Shaping a nanobody against a ketosteroid isomerase-like protein

The starting design is a nanobody of 119 residues, modelled against a ketosteroid isomerase-like protein from Actinoplanes, where it lies across a helix and a neighbouring stretch of strand and loop. Nothing here is tested at the bench: all structures and effects on binding are computed.

Target sequence: MERDLPDVIAEITAAFEAYERALVADDVEGILAFFAPAAVRFGIADQQIGIEEQARWRRAQGGLPPGRRLKDTIIQGYGESVAVVTTLFGYPGSDVLGRQSQTWVRLPEGWRIVTAHVSEPARQPT

Starting nanobody: QVQLAETGGGLVQPGGARTLSCAASESVSSFFYIGWYRQAPGKPRELVAEIFRDGTTYYGDSLKGRFTISRDNAANTVNLQMNNLAPEDTALYYCNAARFKNGRQYDYWGQGTQVTVSS

Predicted starting complex, target first:
């Protein structure tokens, strides 16, 4: 299995950028278009199994807090049809960095997220 | 190695206007985003404005309506027009950009330019 094929990295980079723009803009339909029909998403305090659950959840939510920033994004390719994107994310005024991972698969209609996970480190009492 | 250079800072009277400019050593349209942060003494850095590769802009909540970001591809700069300045806008203003290269994220910061609004 070849890793980090240049065409795969370029395609996933473009797709991930477009996904992040849609996310920051609260473009719900644009966000959903990046997910495969059976995709599973674990959010910080929520989960959706399949695109229909995700659509209902996202249409019921407000947008993200302002000032979202990515840090240390890594895009990895595995052969011609699988890629993984991991990143940290944060907001102004907080030292806590969230974590996001996504598995992307090349489908006939293009690259789609099949699994996503979003988490935060556990808070320590001080 | 990408370099970002800010210009346009200085002393300004309340209610005044000022334009900051960020010049980049690479095309300003090559970044995932490029924009402005500011930091007042004793406060964390905060987002002022940013412009994404596709031209989409985003502003910090407290700055909406007074500040405008634009990208000038011919001059290879990203500009911040600041209007109706108040003492609360006194800060060191930083140009910031990010890009992806070979599957990795790279972030760049300028040295900053001081804007001081007299009280």
């Amino acid at each position: 299995m070849e890793r980090d094929l240049p065409d795969v990295i370029a395609e996933i980079t473009a797709a991930f950028e477009a996904y992040e723009r849609a996310l920051v803009a609260d473009d719900v339909e644009g966000i959903l278009a990046f997910f495969a029909p059976a995709a599973v998403r674990f959010g910080i305090a929520d989960q959706q199994i399949g695109i229909e659950e995700q659509a209902r959840w996202r249409r019921a939510q407000g947008g993200l807090p302002p000032g979202r920033r990515l840090k240390d994004t890594i895009i990895q390719g595995y052969g011609e049809s699988v890629a993984v994107v991991t990143t940290l994310f944060g907001y102004p005024g907080s030292d806590v960095l969230g974590r996001q991972s996504q598995t992307w698969v090349r489908l006939p209609e293009g690259w789609r997220i099949v699994t996503a996970h979003v988490s935060e480190p556990a808070r320590q009492p001080t | 190695q990408v370099q970002l250079a800010e210009t346009g800072g200085g002393l300004v009277q309340p209610g005044g206007a000022r334009t900051l400019s960020c010049a980049a050593s690479e095309s300003v349209s090559s970044f995932f985003y490029i924009g402005w942060y500011r930091q007042a003494p004793g406060k964390p850095r905060e987002l002022v404005a940013e412009i994404f590769r596709d031209g989409t802009t985003y502003y910090g909540d407290s700055l909406k309506g007074r500040f405008t970001i634009s990208r000038d591809n011919a001059a290879n700069t990203v500009n911040l027009q600041m209007n109706n300045l108040a003492p609360e806008d006194t800060a060191l203003y930083y140009c910031n950009a990010a890009r992806f290269k070979n599957g990795r994220q790279y972030d760049y910061w300028g040295q900053g330019t001081q804007v001081t609004v007299s009280s």

Numbering runs sequentially along each chain, without an antibody scheme. On the target's helix, the binder's F32 (CDR1) and R53 (CDR2) meet E17, while F52 and D54 (CDR2) meet R21. The binder's Y33, Y37 and E50 gather around target R69. CDR3 reaches the helix through F100 and follows target residues L70 to I75 through G103, R104 and Q105. Every substitution is in the binder, and each mutant is built from and compared with the best design so far.

What happens when CDR3 receives Q105→Y and Y106→N? Q105 lies along target L70, K71 and T73, hydrogen bonding to L70 and T73, whereas Y106 has no lasting contact.

Result: The mutant scores far below the starting design, and no reliable binding position emerges. Losing glutamine's hydrogen bonds could matter, as could losing a tyrosine that may support the loop, but the pair cannot be separated here.

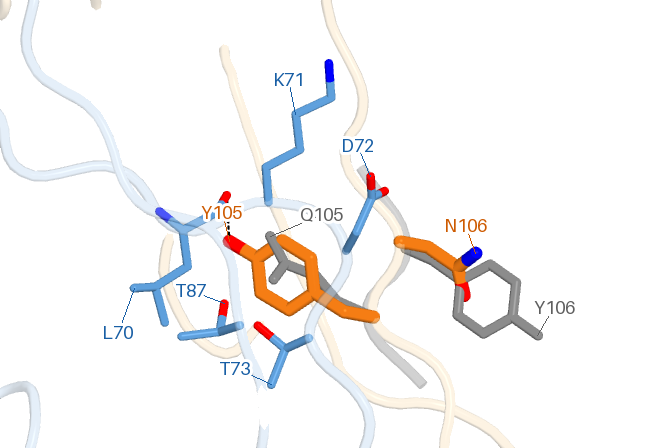
Q105→Y and Y106→N near target L70, K71, D72 and T73, with old side chains in gray, new ones in orange and target residues in blue. These views use one predicted model apiece and draw its polar contacts as dashes; a bond that most other predictions lack is treated as absent in the text.

How does Y58→F fare in CDR2? The tyrosine rests against target V24 and P66 and hydrogen bonds to the backbone of G67.

Result: Binding is predicted to get a boost, and this becomes the best design so far. F58 keeps the V24 contact but lets go of P66 and G67. Without a hydroxyl to satisfy, the ring may settle more comfortably against the nonpolar valine.

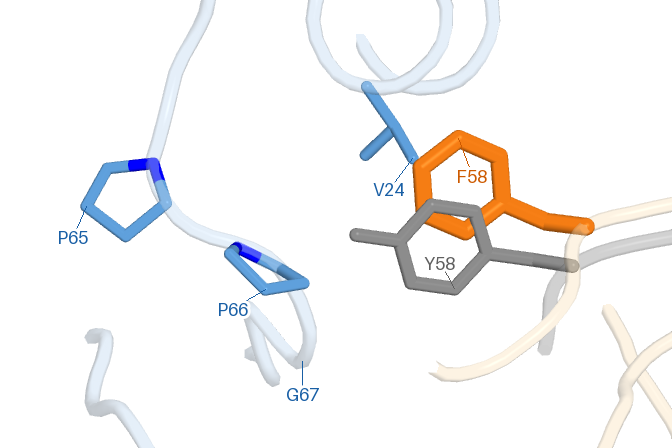
Y58→F beside target V24, P66 and G67.

What about D54→I with F100→L? In CDR2, D54 forms a salt bridge with target R21. In CDR3, F100 nestles among target T13, F16, E17 and T73.

Result: This mutant underperforms badly in silico, with no dependable placement on the target. Isoleucine cannot pair with arginine's charge, and leucine offers less surface than an aromatic ring. Either loss could be responsible.

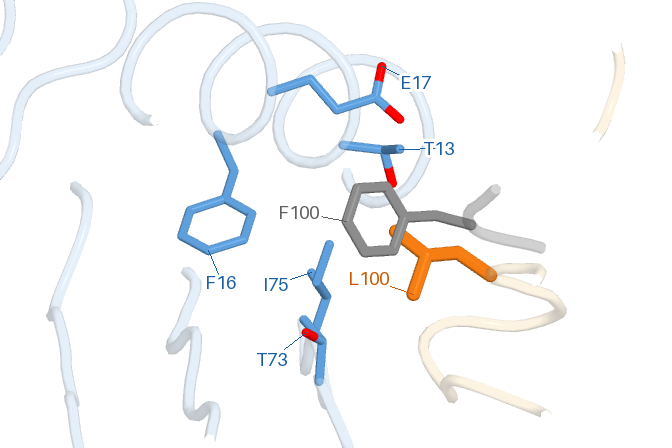
F100→L among target T13, F16, E17 and T73.

What does Y33→S do in CDR1, where the tyrosine leans against target R69?

Result: It scores below the best design so far. S33 makes no steady contact, although elsewhere binder D107 gains a salt bridge with R69, and binder P44 and F58 reach target G93 and P66, respectively. These gains apparently do not make up for removing a ring that can shelter the arginine.

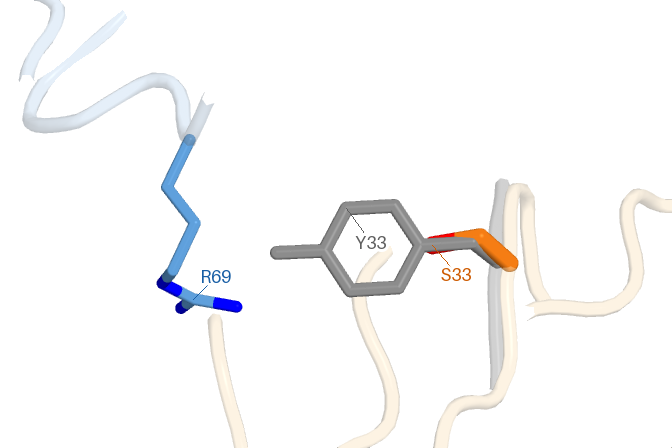
Y33→S next to target R69.

What if Q105→Y is made alone, replacing the glutamine that hydrogen bonds to target L70 and T73?

Result: The substitution is predicted to diminish binding. Y105 still touches L70 and T73 and keeps the backbone-to-backbone bond with T73, but the other hydrogen bonds and the K71 contact disappear. New contacts elsewhere, including binder F100 with target I75, do not offset this. Glutamine's amide probably suits the exposed backbone here better than a ring does.

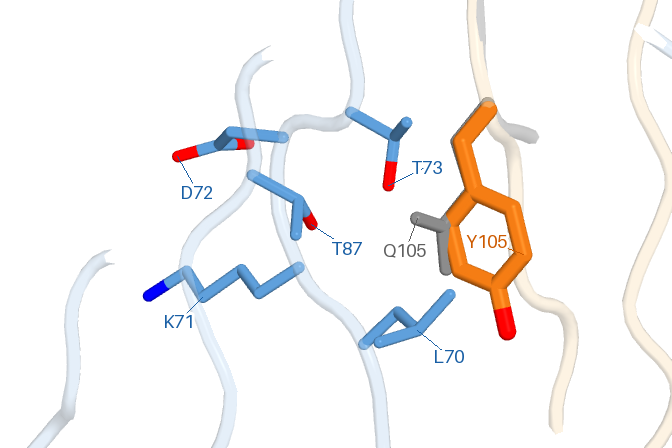
Q105→Y alongside target L70, K71, D72 and T73.

How do A98→Y and R104→I work together in CDR3? A98 has no regular partner on the target, and R104 lies against target I74.

Result: The mutant outperforms the best design so far in silico, so both substitutions join Y58→F. Y98 reaches target R69 and L70, hydrogen bonding to the L70 backbone, while I104 keeps the I74 contact. Binder Y37 also meets target P92, and Q105 adds a bond to the D72 backbone. Filling unused space and matching two nonpolar side chains are both plausible benefits, though neither is isolated.

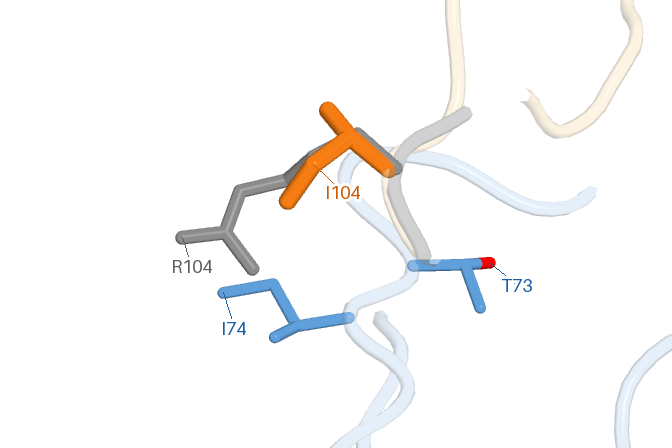
R104→I near target T73 and I74.

What follows from I104→K, at the isoleucine now touching target I74?

Result: The mutant scores far lower, and the model cannot place it with confidence. Lysine is probably a poorer partner for the nonpolar I74. Charge alone is an incomplete explanation, however, since arginine made this contact in earlier designs.

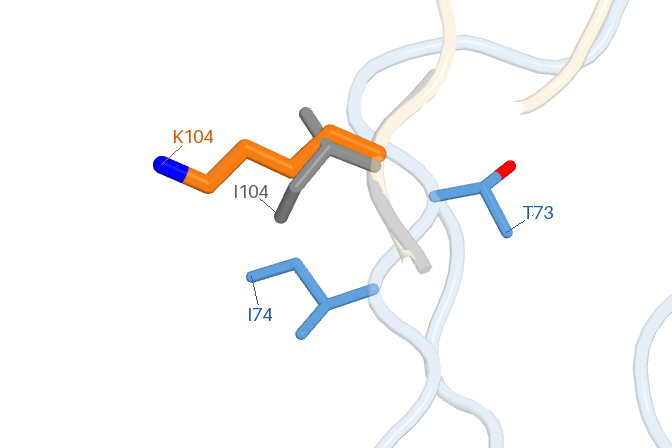
I104→K beside target T73 and I74.

How does N96→Q turn out at the base of CDR3? In the best design so far, N96 hydrogen bonds to target R69.

Result: A large drop in binding is predicted. Q96 only grazes R69, and binder Y33 loses its contact with that arginine. The amide is the same, so the extra methylene probably carries it beyond a useful position.

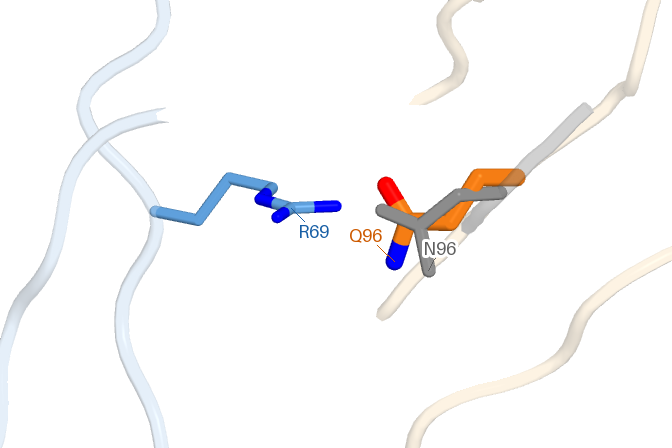
N96→Q next to target R69.

What comes of F100→I with G103→N? F100 contacts target T13, F16, E17 and T73, and the backbone of G103 hydrogen bonds to that of target I75.

Result: In silico the pair underperforms by a wide margin, leaving no convincing complex. Branched isoleucine may fit poorly in the ring's place, or asparagine may crowd the close backbone approach. This mutant does not tell us which.

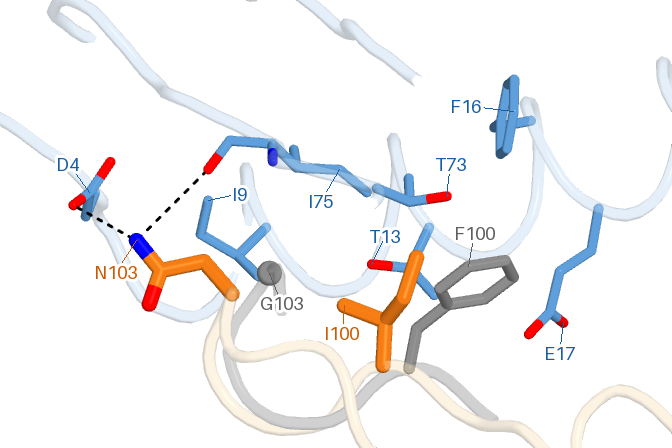
F100→I and G103→N near target T13, F16, E17, T73 and I75.

And N96→S, another substitution for the asparagine that hydrogen bonds to target R69?

Result: This mutant scores above the best design so far and replaces it. S96 keeps the hydrogen bond. Binder Y37 trades its packing against R69 for a hydrogen bond, Y33 loses touch with R69, and Y98 gives up its bond to the L70 backbone. A short polar side chain may leave the arginine room to settle. Since Y33 also disengages with glutamine here, that loss alone does not decide the outcome.

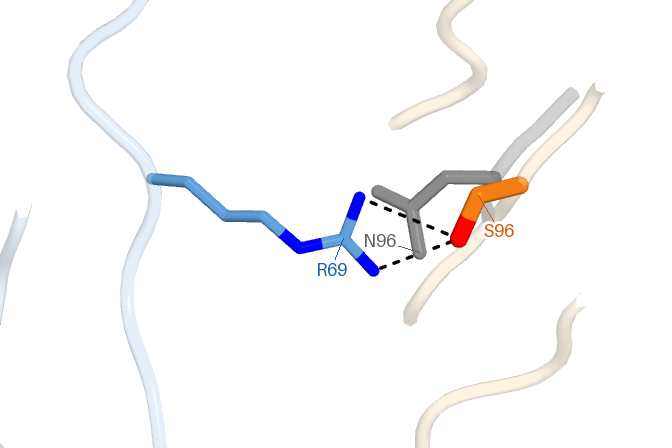
N96→S beside target R69.

What is the effect of D54→Y with S96→G? D54 pairs with the charge of target R21, and S96 hydrogen bonds to target R69.

Result: The combination is predicted to diminish binding sharply, and its position on the target is unresolved. Tyrosine removes a negative charge and glycine removes a hydroxyl, so each arginine loses a polar partner. How the cost divides between them is unknown.

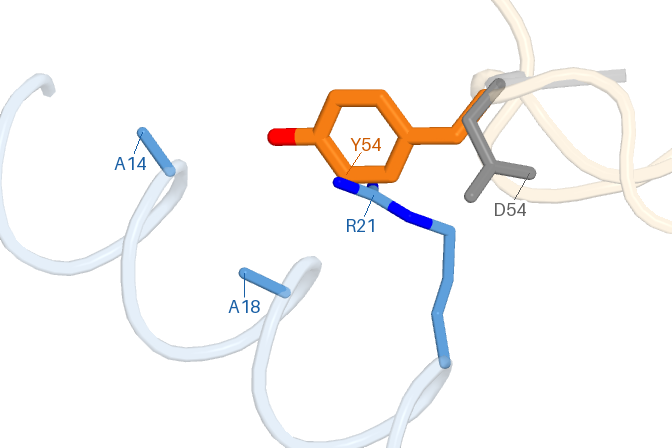
D54→Y near target A14, A18 and R21, with the mutant laid onto the earlier design's pose.

How about F52→L with Y98→G? At this stage F52 covers target R21 and V24, and Y98 lies against target R69 and L70.

Result: The mutant falls far below the best design so far. L52 retains only R21, and G98 has no stable contact. Binder F32 loses target E20 and R21, and F58 loses A25, although Y33 and Y37 again press against R69. Removing two rings seems to loosen the fit on both helix and strand, but neither substitution can be blamed alone.

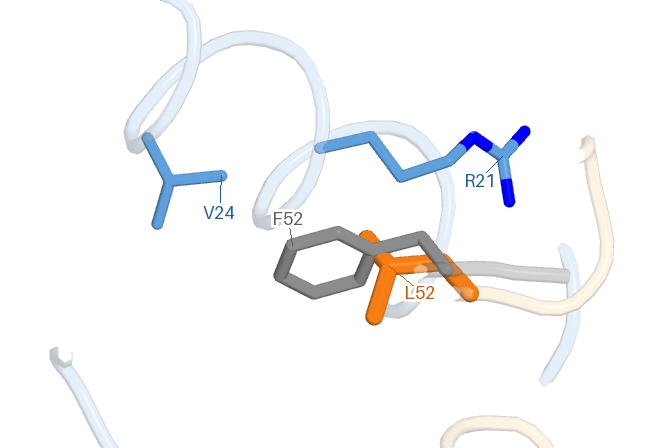
F52→L beside target R21 and V24.

What does G103→V do by itself, where the binder's backbone hydrogen bonds to that of target I75?

Result: It underperforms severely in silico, and no trustworthy arrangement is found. Glycine can approach closely and adopt backbone angles that valine disfavors. Either property might be needed here, which would also fit the earlier mutant carrying asparagine at this position.

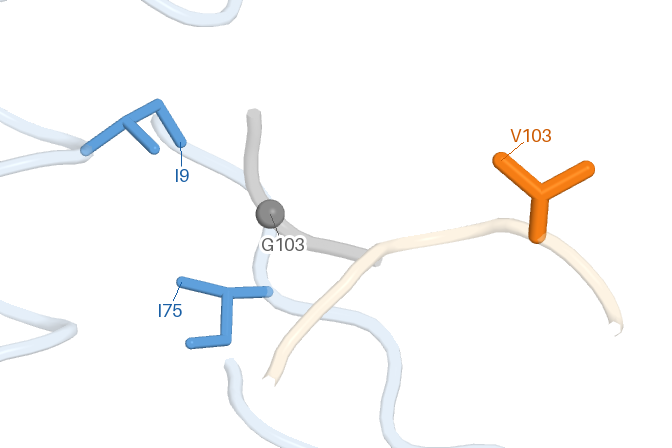
G103→V near target I9 and I75, with the mutant laid onto the earlier design's pose.

What happens with F32→R in CDR1? The phenylalanine now spans E17, E20 and R21 on the target's helix.

Result: Predicted binding is greatly diminished, with no well-defined docking position. The two glutamates might seem to invite arginine, but R21 could repel it. The ring probably provides a flat surface for the carbon portions of these side chains, which a flexible, charged residue would reproduce poorly.

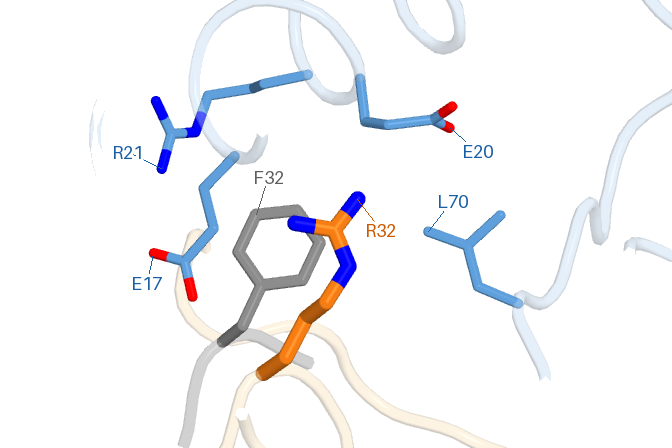
F32→R among target E17, E20, R21 and L70.

Where does D107→H lead? In the best design so far, this CDR3 aspartate forms a salt bridge with target R69.

Result: The mutant scores much lower, and the model settles on no credible complex. Histidine is bulkier and usually neutral, so the likely cost is the lost charge pairing with R69.

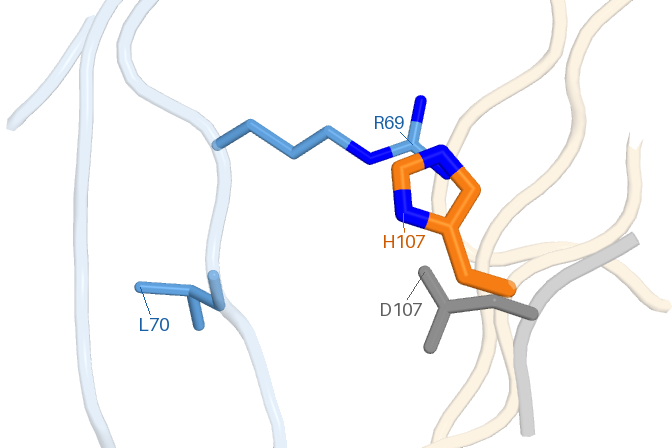
D107→H near target R69 and L70, with the mutant laid onto the earlier design's pose.

What do Y59→L and Y98→Q bring? In CDR2, Y59 only brushes target P66, while Y98 in CDR3 contacts target R69 and L70.

Result: Together they underperform heavily in silico. L59 has no consistent contact. Q98 touches R69 and hydrogen bonds to the L70 backbone, and binder Y33 gains a bond to R69, but F32 loses target R21 and I104 loses I74. New hydrogen bonds may be poor compensation for lost packing, though an indirect effect of Y59→L is also possible.

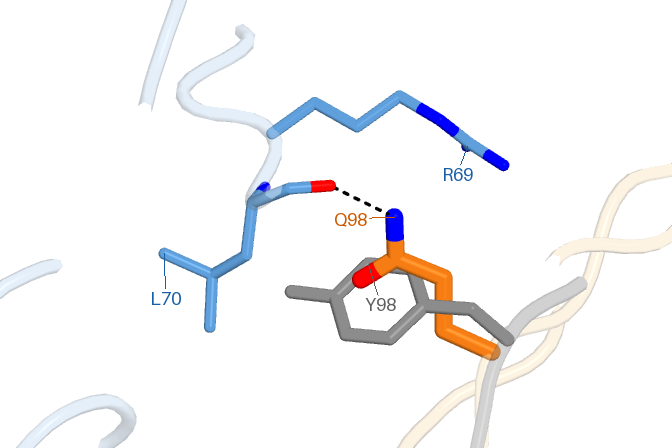
Y98→Q beside target R69 and L70.

How does S96→R fare, replacing the serine that hydrogen bonds to target R69?

Result: It is predicted to diminish binding steeply, and the binder's placement becomes uncertain. Arginine brings bulk and a like charge toward R69. With serine ahead of asparagine, and glutamine well behind it, this position appears to favor a short polar side chain.

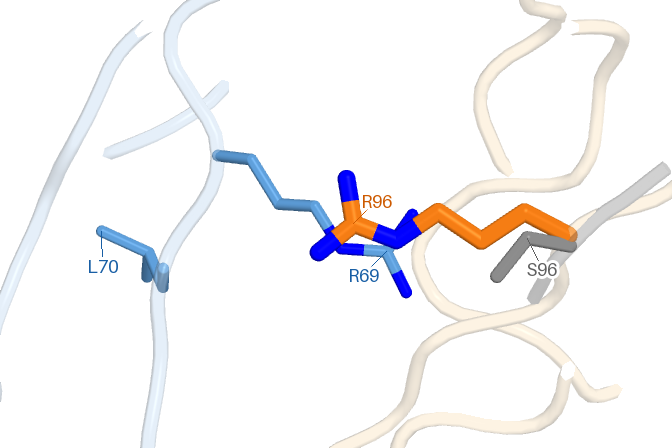
S96→R near target R69 and L70, with the mutant laid onto the earlier design's pose.

What about F58→L with D107→K? F58 rests against target V24 and A25, and D107 makes its salt bridge with target R69.

Result: This pair scores far below the best design so far and yields no reliable bound structure. Lysine turns an attraction to R69 into a likely repulsion, consistent with the histidine result. Leucine may also cover the helix less well, but its share is not isolated.

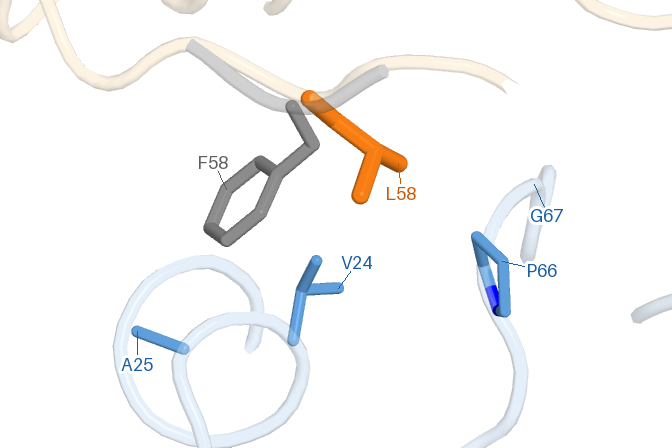
F58→L near target V24, A25, P66 and G67, with the mutant laid onto the earlier design's pose.

The best design overall carries Y58→F, N96→S, A98→Y and R104→I. It scores far above the starting design, and its interface is predicted with confidence.

Final nanobody: QVQLAETGGGLVQPGGARTLSCAASESVSSFFYIGWYRQAPGKPRELVAEIFRDGTTFYGDSLKGRFTISRDNAANTVNLQMNNLAPEDTALYYCSAYRFKNGIQYDYWGQGTQVTVSS

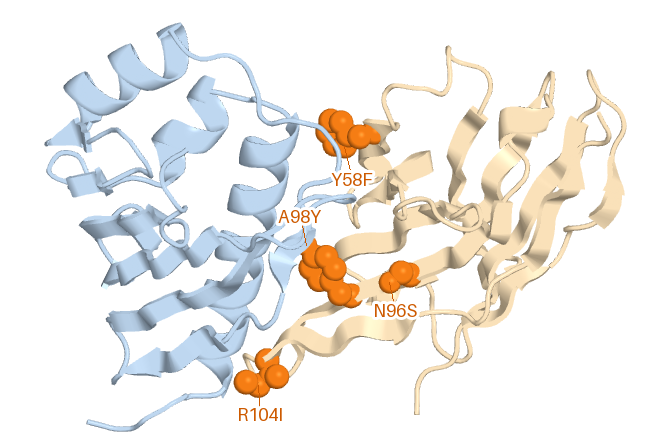
The whole final complex, with the target in pale blue, the binder in pale orange and side chains that differ from the start as orange spheres.

So what does this target want from a binder? Along its helix, from T13 to A25, the predictions favor aromatic cover from binder F32, F52, F58 and F100, with R53 pairing with target E17 and D54 with target R21. The evidence is most direct for F32 and F58, since F52, D54 and F100 are changed only in pairs, and R53 is never varied.

Around target R69, they favor a short polar residue at binder position 96 and a negative charge at 107, with Y37 offering a hydrogen bond and Y98 and W109 providing aromatic surface. Along target L70 to I75, they favor glycine at binder position 103 for the backbone approach, isoleucine at 104 against I74, and glutamine at 105 for its hydrogen bonds.

The predictions argue against positive charge or longer side chains at 96, removing the negative charge at 107, adding a side chain at 103, and placing lysine at 104 or tyrosine at 105. They also discourage trading the rings at 32 and 33 for arginine and serine, respectively.